The surface this binder covers lies on a DUF192 domain-containing protein from Bdellovibrionota. It joins strand residues to the loops around them, and it mixes exposed aromatic rings with arginines and a few acidic side chains.

Target sequence: MNKFMPQIWLKLTLFLVFSSFYGCQDETIKSQSTSPIDEPTFKQLRAGVKNDPLDSVRRFNIAHPSGRLIKTVLLYSVKEHEVGLSGTKDHEFDDNEGALFWYDAVGLRRFWMPDTYFNLDLVFLDSELRVIDVDKDLEAHPGREEPPAIKFSKSVRARHVLEIKSASDFASAIKVGDQLKVLSPLNLSQIESKIHQMR

Starting binder sequence: MKKLSKEELAEIIKKYLEEFKKQETTESKEEVTQELIKELREKGPKDLDEEELEDLLAVSGSGPGAEERAFKRLEKYLLKRR

On the target, the strand residues L108 and R109 run into a loop holding R110, F111 and W112. Around them lie Y103, the acidic E82 and E146, and F152, S155 and R157. The binder meets this surface with helices 2, 3 and 4 and with the loop between helices 3 and 4, roughly residues 58 to 64. In the starting model, binder E54 and D55 form salt bridges with target R157 and R110, S60 bonds to the L108–R110 stretch, and R69 pairs with E146 beside W112.

All structures and effects described here are computed, by predicting each complex and judging its interface; none is measured. Each step starts from the best design so far.

### Step 1: E24D, E27Y, S60P and E67M

Four substitutions go in together: E24D in a loop, E27Y on helix 2, S60P in the 58–64 loop and E67M on helix 4. The set is computed to be unfavorable, so the starting design stays the best so far. Before the change, S60 bonds to L108 and R110 and touches R109 and F111, while E67 sits near the like-charged E82 of the target. Afterwards the model settles on no reliable placement, so no new contacts can be read. Proline is rigid and lacks a backbone N–H, which may disturb the loop, but the four effects cannot be separated.

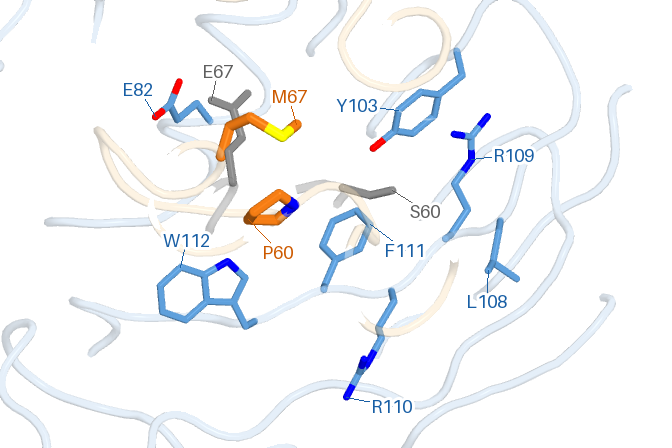
Close-up of S60P and E67M, with the old side chains gray, the new ones orange and target residues including E82, R110, F111 and W112 blue. In every panel, a dashed line is a polar contact in that particular model; the text goes by what most predictions agree on, which may be fewer bonds.

### Step 2: T25M, D55E, G63N and A66I

The next set is T25M in a loop, D55E on helix 3, G63N in the 58–64 loop and A66I on helix 4. It is predicted to be harmful and is not kept. In the best design so far, D55 pairs with target R110 and bonds to S155, the backbone of G63 bonds to that of E82, and A66 rests against W112. Again the prediction gives no dependable pose. Isoleucine is much bulkier than alanine and may crowd W112, though nothing here isolates it from the other three.

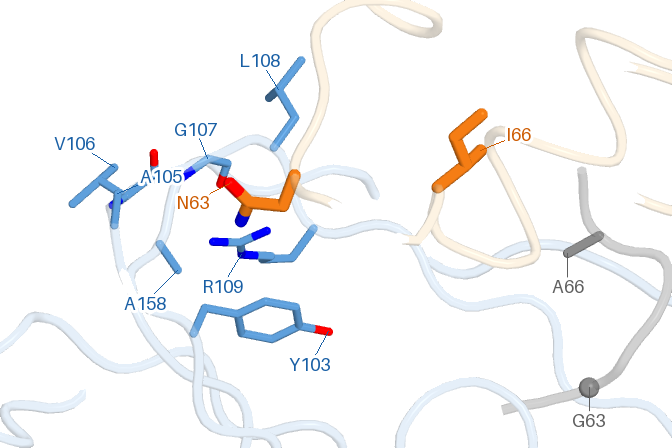
Close-up of G63N and A66I, the variant laid onto the earlier design's pose, with target residues including Y103, L108 and R109.

### Step 3: A66G

A66G trims a single methyl group from helix 4, where the binder faces target W112. It is computed to be strongly favorable and becomes the new best design so far. A66 lies against W112; G66 keeps only a light touch on W112 and F152. The gains appear in the neighboring loop: the backbone of S60 now bonds to Y103, its side chain bonds to the backbone of R110, and S62 reaches F111. The smaller residue probably lets the binder settle closer around the tryptophan.

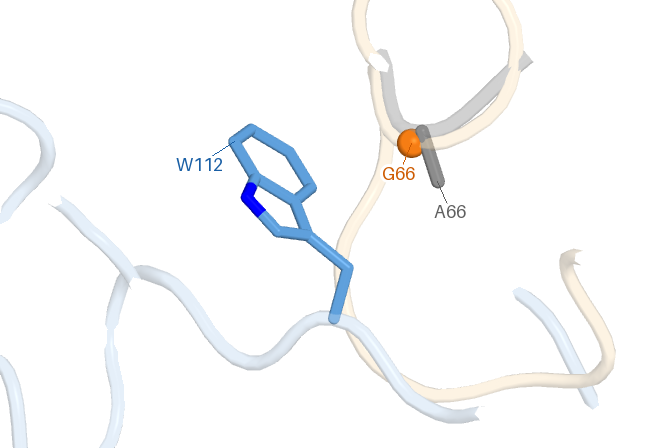
Close-up of A66G beside target W112.

### Step 4: S60D

S60D puts a negative charge in the 58–64 loop, next to target arginines. It is predicted to be harmful, and S60 stays. The aspartate does form a salt bridge with R109, and it keeps the backbone pairing with R110. It loses the backbone bond to Y103 and the side-chain bonds to the backbone of L108 and R110, and S62 lets go of F111. The new charge pairing seems not to repay those lost hydrogen bonds.

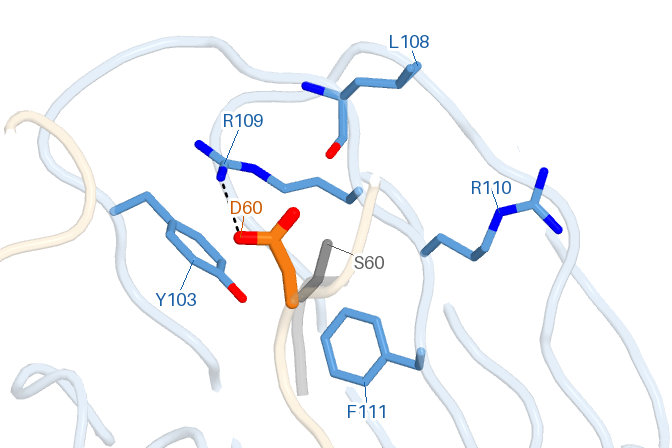
Close-up of S60D, the old binder laid onto the new pose, with target residues Y103, L108, R109, R110 and F111.

### Step 5: A58V

A58V enlarges a small nonpolar residue at the start of the same loop, over target L108. The substitution is computed to be unfavorable, and A58 is retained. Yet the contacts grow: V58 touches both L108 and R110, E30 gains a salt bridge with R109, and E54 reaches L108. The contacts do not explain this result, a reminder that more of them need not mean a better predicted interface.

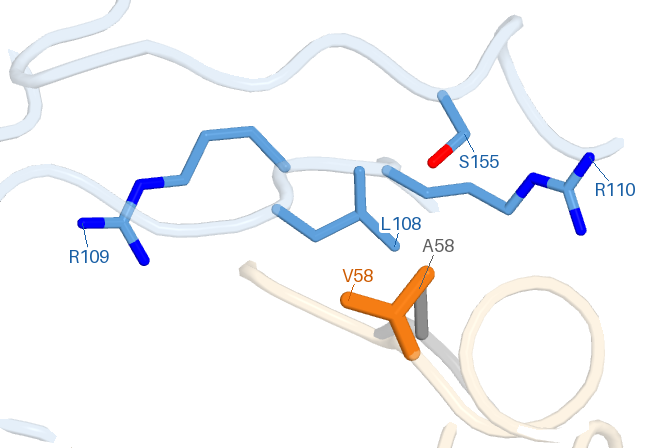
Close-up of A58V, the old binder laid onto the new pose, with target residues L108, R109, R110 and S155.

### Step 6: S60A

S60A removes only the hydroxyl group from the loop serine that faces L108, R109, R110 and F111. It is predicted to be severely harmful, so S60 remains. In the best design so far, that side chain bonds to the backbone of L108 and R110. With alanine, the model no longer finds a trustworthy pose. Because this is a lone substitution, the loss traces to the hydroxyl, probably because alanine cannot form those side-chain hydrogen bonds.

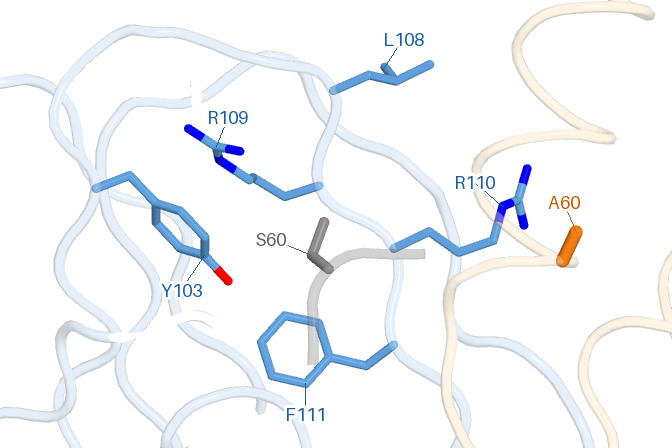
Close-up of S60A, the variant laid onto the earlier design's pose, with target residues Y103, L108, R109, R110 and F111.

### Step 7: R73K

R73K swaps one positive side chain for another on helix 4, near target R110 and F152. It is computed to be unfavorable and is dropped. K73 keeps both features of the arginine: contact with F152 and an awkward closeness to the like-charged R110. The one listed loss is elsewhere, where D55 gives up its salt bridge with R110. How the lysine would cause that is not evident from the contacts.

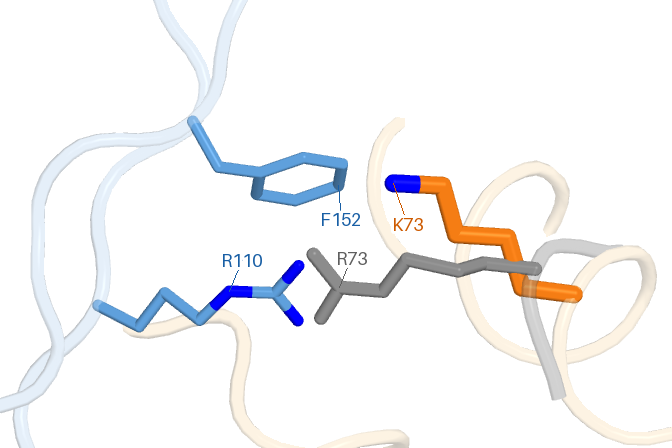
Close-up of R73K, with target residues R110 and F152.

### Step 8: S62G

S62G strips the side chain from a residue in the middle of the 58–64 loop. It is predicted to be very helpful and is carried forward beside A66G. S62 touches F111 and M113 and bonds to E163; G62 gives all of that up. It keeps its backbone pairing with H81, and the neighboring G61 gains one with W112. Glycine's small size and flexibility may let the loop backbone fit the target better, which would outweigh the lost side-chain contacts.

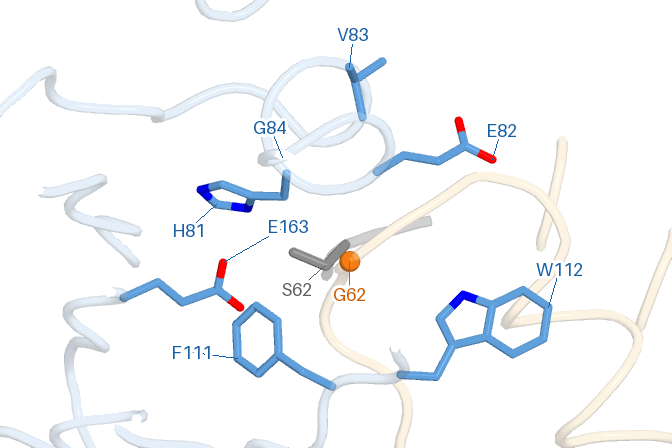
Close-up of S62G, with target residues including H81, F111, W112 and E163.

### Step 9: K22A, E24K, T26S and D55E

This set combines K22A on helix 1, E24K in a loop, T26S on helix 2 and D55E on helix 3. Together they are computed to be neutral, and none is carried forward. Position 22 has no lasting contact before or after, and position 24 only grazes V78. S26 gains a hydrogen bond to D104. E55 loses the salt bridge with R110 but keeps its backbone bond there and its bond to S155. Glutamate keeps the acid's charge, so it may be a tolerable stand-in, though the other three could mask a cost.

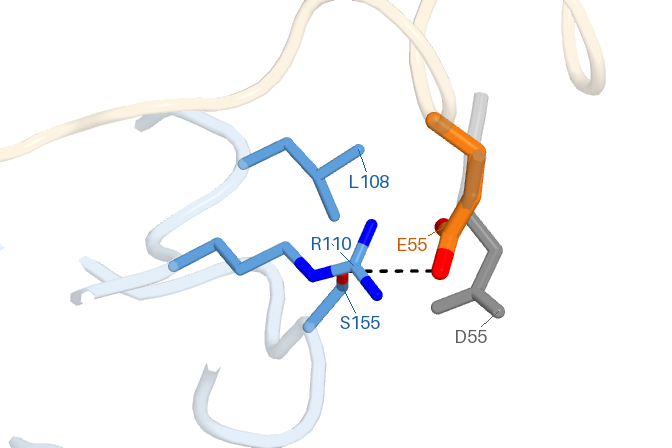
Close-up of D55E, with target residues L108, R110 and S155.

### Step 10: E24H, V59F, S60N and R69Y

Here E24H comes with two loop substitutions, V59F and S60N, and with R69Y on helix 4. The combination is predicted to be severely harmful and is rejected. F59 gains contact with W112 and F152, and Y69 trades the salt bridge with E146 for a hydrogen bond. N60 still bonds to the backbone of R110 but loses its own backbone bond to Y103. Nearby, G61 and G62 lose their backbone pairings with W112 and H81. The larger loop side chains may push the backbone off its partners, but no single substitution can be blamed.

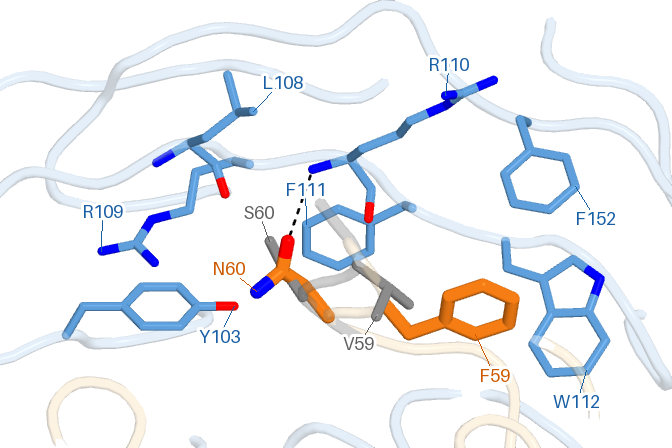
Close-up of S60N and V59F, with target residues including Y103, R110, W112 and F152.

### Step 11: D55E, L56M, A58T and R69Y

Two substitutions on helix 3, D55E and L56M, join A58T in the loop and R69Y on helix 4. The set is computed to be favorable, and all four are carried forward. E55 again gives up the salt bridge with R110 but keeps its bond to S155. T58 touches L108 and R110 and adds a backbone bond to R110. Y69 lies against W112, E146 and F152 and bonds to E146, while E30 gains a salt bridge with R109. An aromatic, polar tyrosine plausibly suits that mixed patch, but the credit belongs to the group.

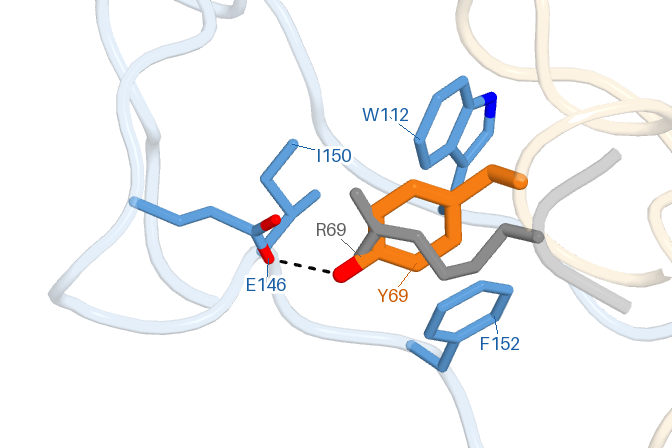
Close-up of R69Y, with target residues W112, E146, I150 and F152.

### Step 12: R73Q

R73Q replaces a charged helix 4 side chain with a neutral polar one. It is predicted to be harmless, neither better nor worse, so R73 stays. Q73 loses the contact with F152 and also the closeness to like-charged R110. Elsewhere, M56 gains a backbone bond to R110, and T58 and S60 touch R109. Losing one mildly good and one mildly bad feature may roughly cancel.

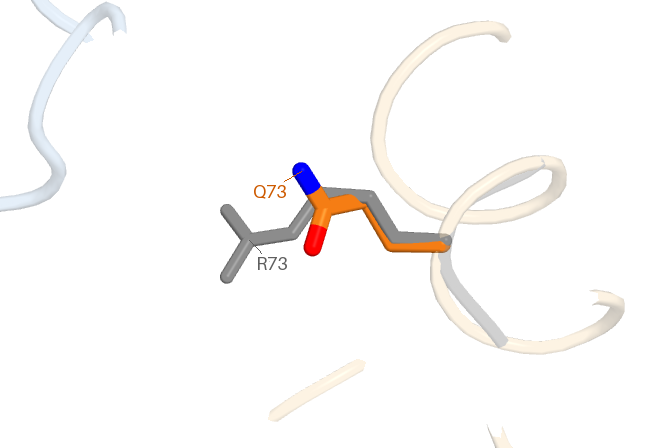
Close-up of R73Q, the old binder laid onto the new pose, with no target residue close enough to be drawn.

### Step 13: G62A

G62A adds one methyl group to the loop glycine that pairs with target H81. It is computed to be unfavorable, and G62 is kept. A62 touches W112 but loses the backbone pairing with H81, while G61 and G63 both lose their backbone bonds to W112. E27, E55 and T58 pick up contacts with A105, R110 and R109, without making up the difference. Even a methyl group seems too large here.

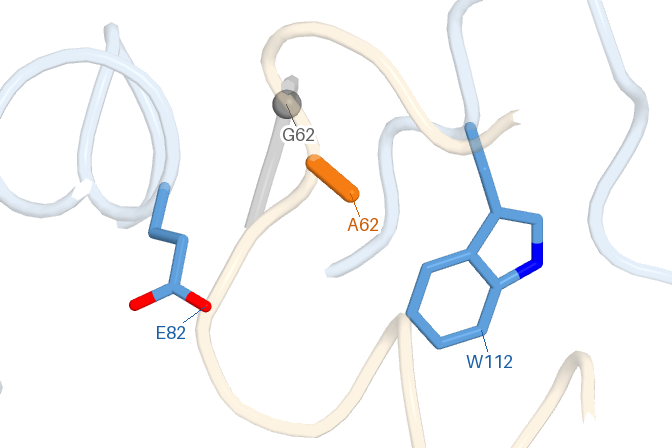
Close-up of G62A, with target residues E82 and W112.

### Step 14: R73N

R73N places a shorter neutral side chain at the helix 4 position near R110 and F152. It is predicted to be neutral, and the best design so far is unchanged. N73 makes no lasting contact with the target, so the touch on F152 and the like-charge closeness to R110 both vanish. The arginine's contacts here appear dispensable.

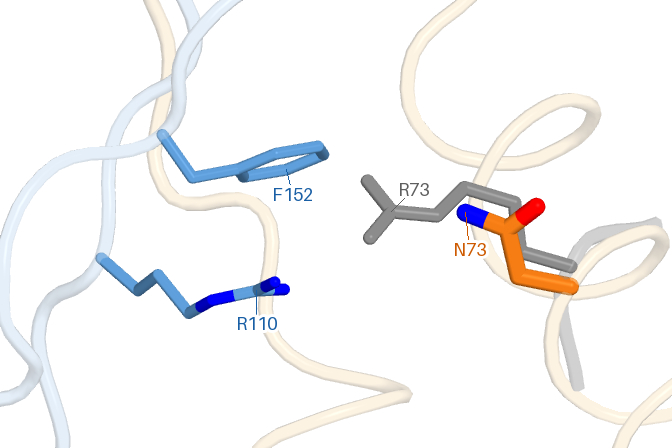
Close-up of R73N, with target residues R110 and F152.

### Step 15: V59S

V59S exchanges a nonpolar loop residue for a small polar one beside target W112. It is computed to be strongly unfavorable, and V59 stays. V59 rests against W112, whereas S59 only grazes W112 and R110, and G63 loses its backbone bond to W112. S60 gains a touch on R109. Serine offers the tryptophan less nonpolar surface, which is the likely reason.

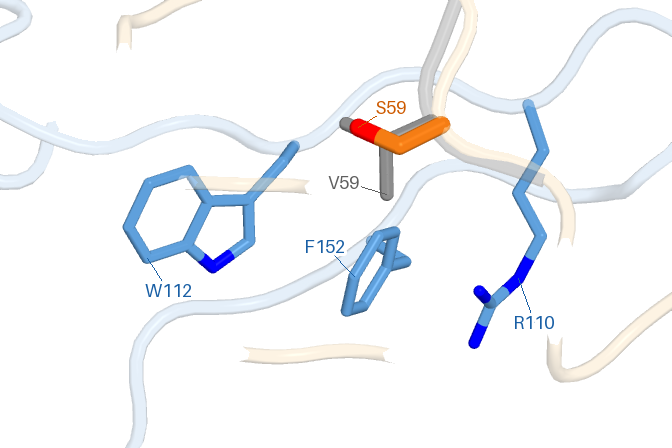
Close-up of V59S, with target residues R110, W112 and F152.

### The final design

The best design overall is the one from step 11, which carries A66G, S62G, D55E, L56M, A58T and R69Y. Its predicted interface is far better than that of the starting design.

Final binder sequence: MKKLSKEELAEIIKKYLEEFKKQETTESKEEVTQELIKELREKGPKDLDEEELEEMLTVSGGGPGGEEYAFKRLEKYLLKRR

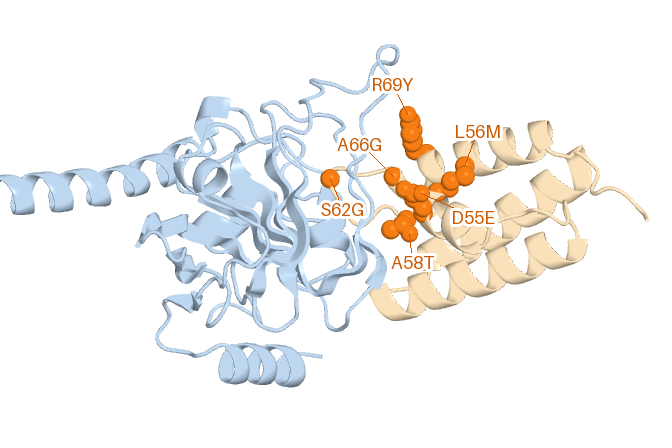
The whole final complex, target pale blue and binder pale orange, with the side chains that differ from the start shown as orange spheres.

### What this target wants from a binder

The predictions favor a slim, precisely seated loop over R110, F111 and W112. Position 60 wants serine: alanine and aspartate both fare worse alone, and proline and asparagine appear only in sets that fail. Position 62 wants glycine, since serine and alanine are both worse. Position 59 wants a nonpolar side chain such as valine against W112; serine is costly, and phenylalanine is untested alone.

On helix 4, position 66 favors glycine over alanine, and bulk there is best avoided. Tyrosine at 69 suits W112, F152 and E146 in the final model, but it has appeared in one failed set and one successful one, so its own worth is open. The same doubt covers threonine at 58, where valine alone is unfavorable. Position 73 carries little: glutamine and asparagine match arginine, though lysine does worse.

On helix 3, an acid at 55 keeps the bond to S155, and glutamate appears acceptable in place of aspartate. E54, facing R157, and E30, facing R109, are never varied, but their charges suit those arginines. The main things to avoid are added bulk in the glycine-rich loop and any trade of S60's hydrogen bonds for a new charge.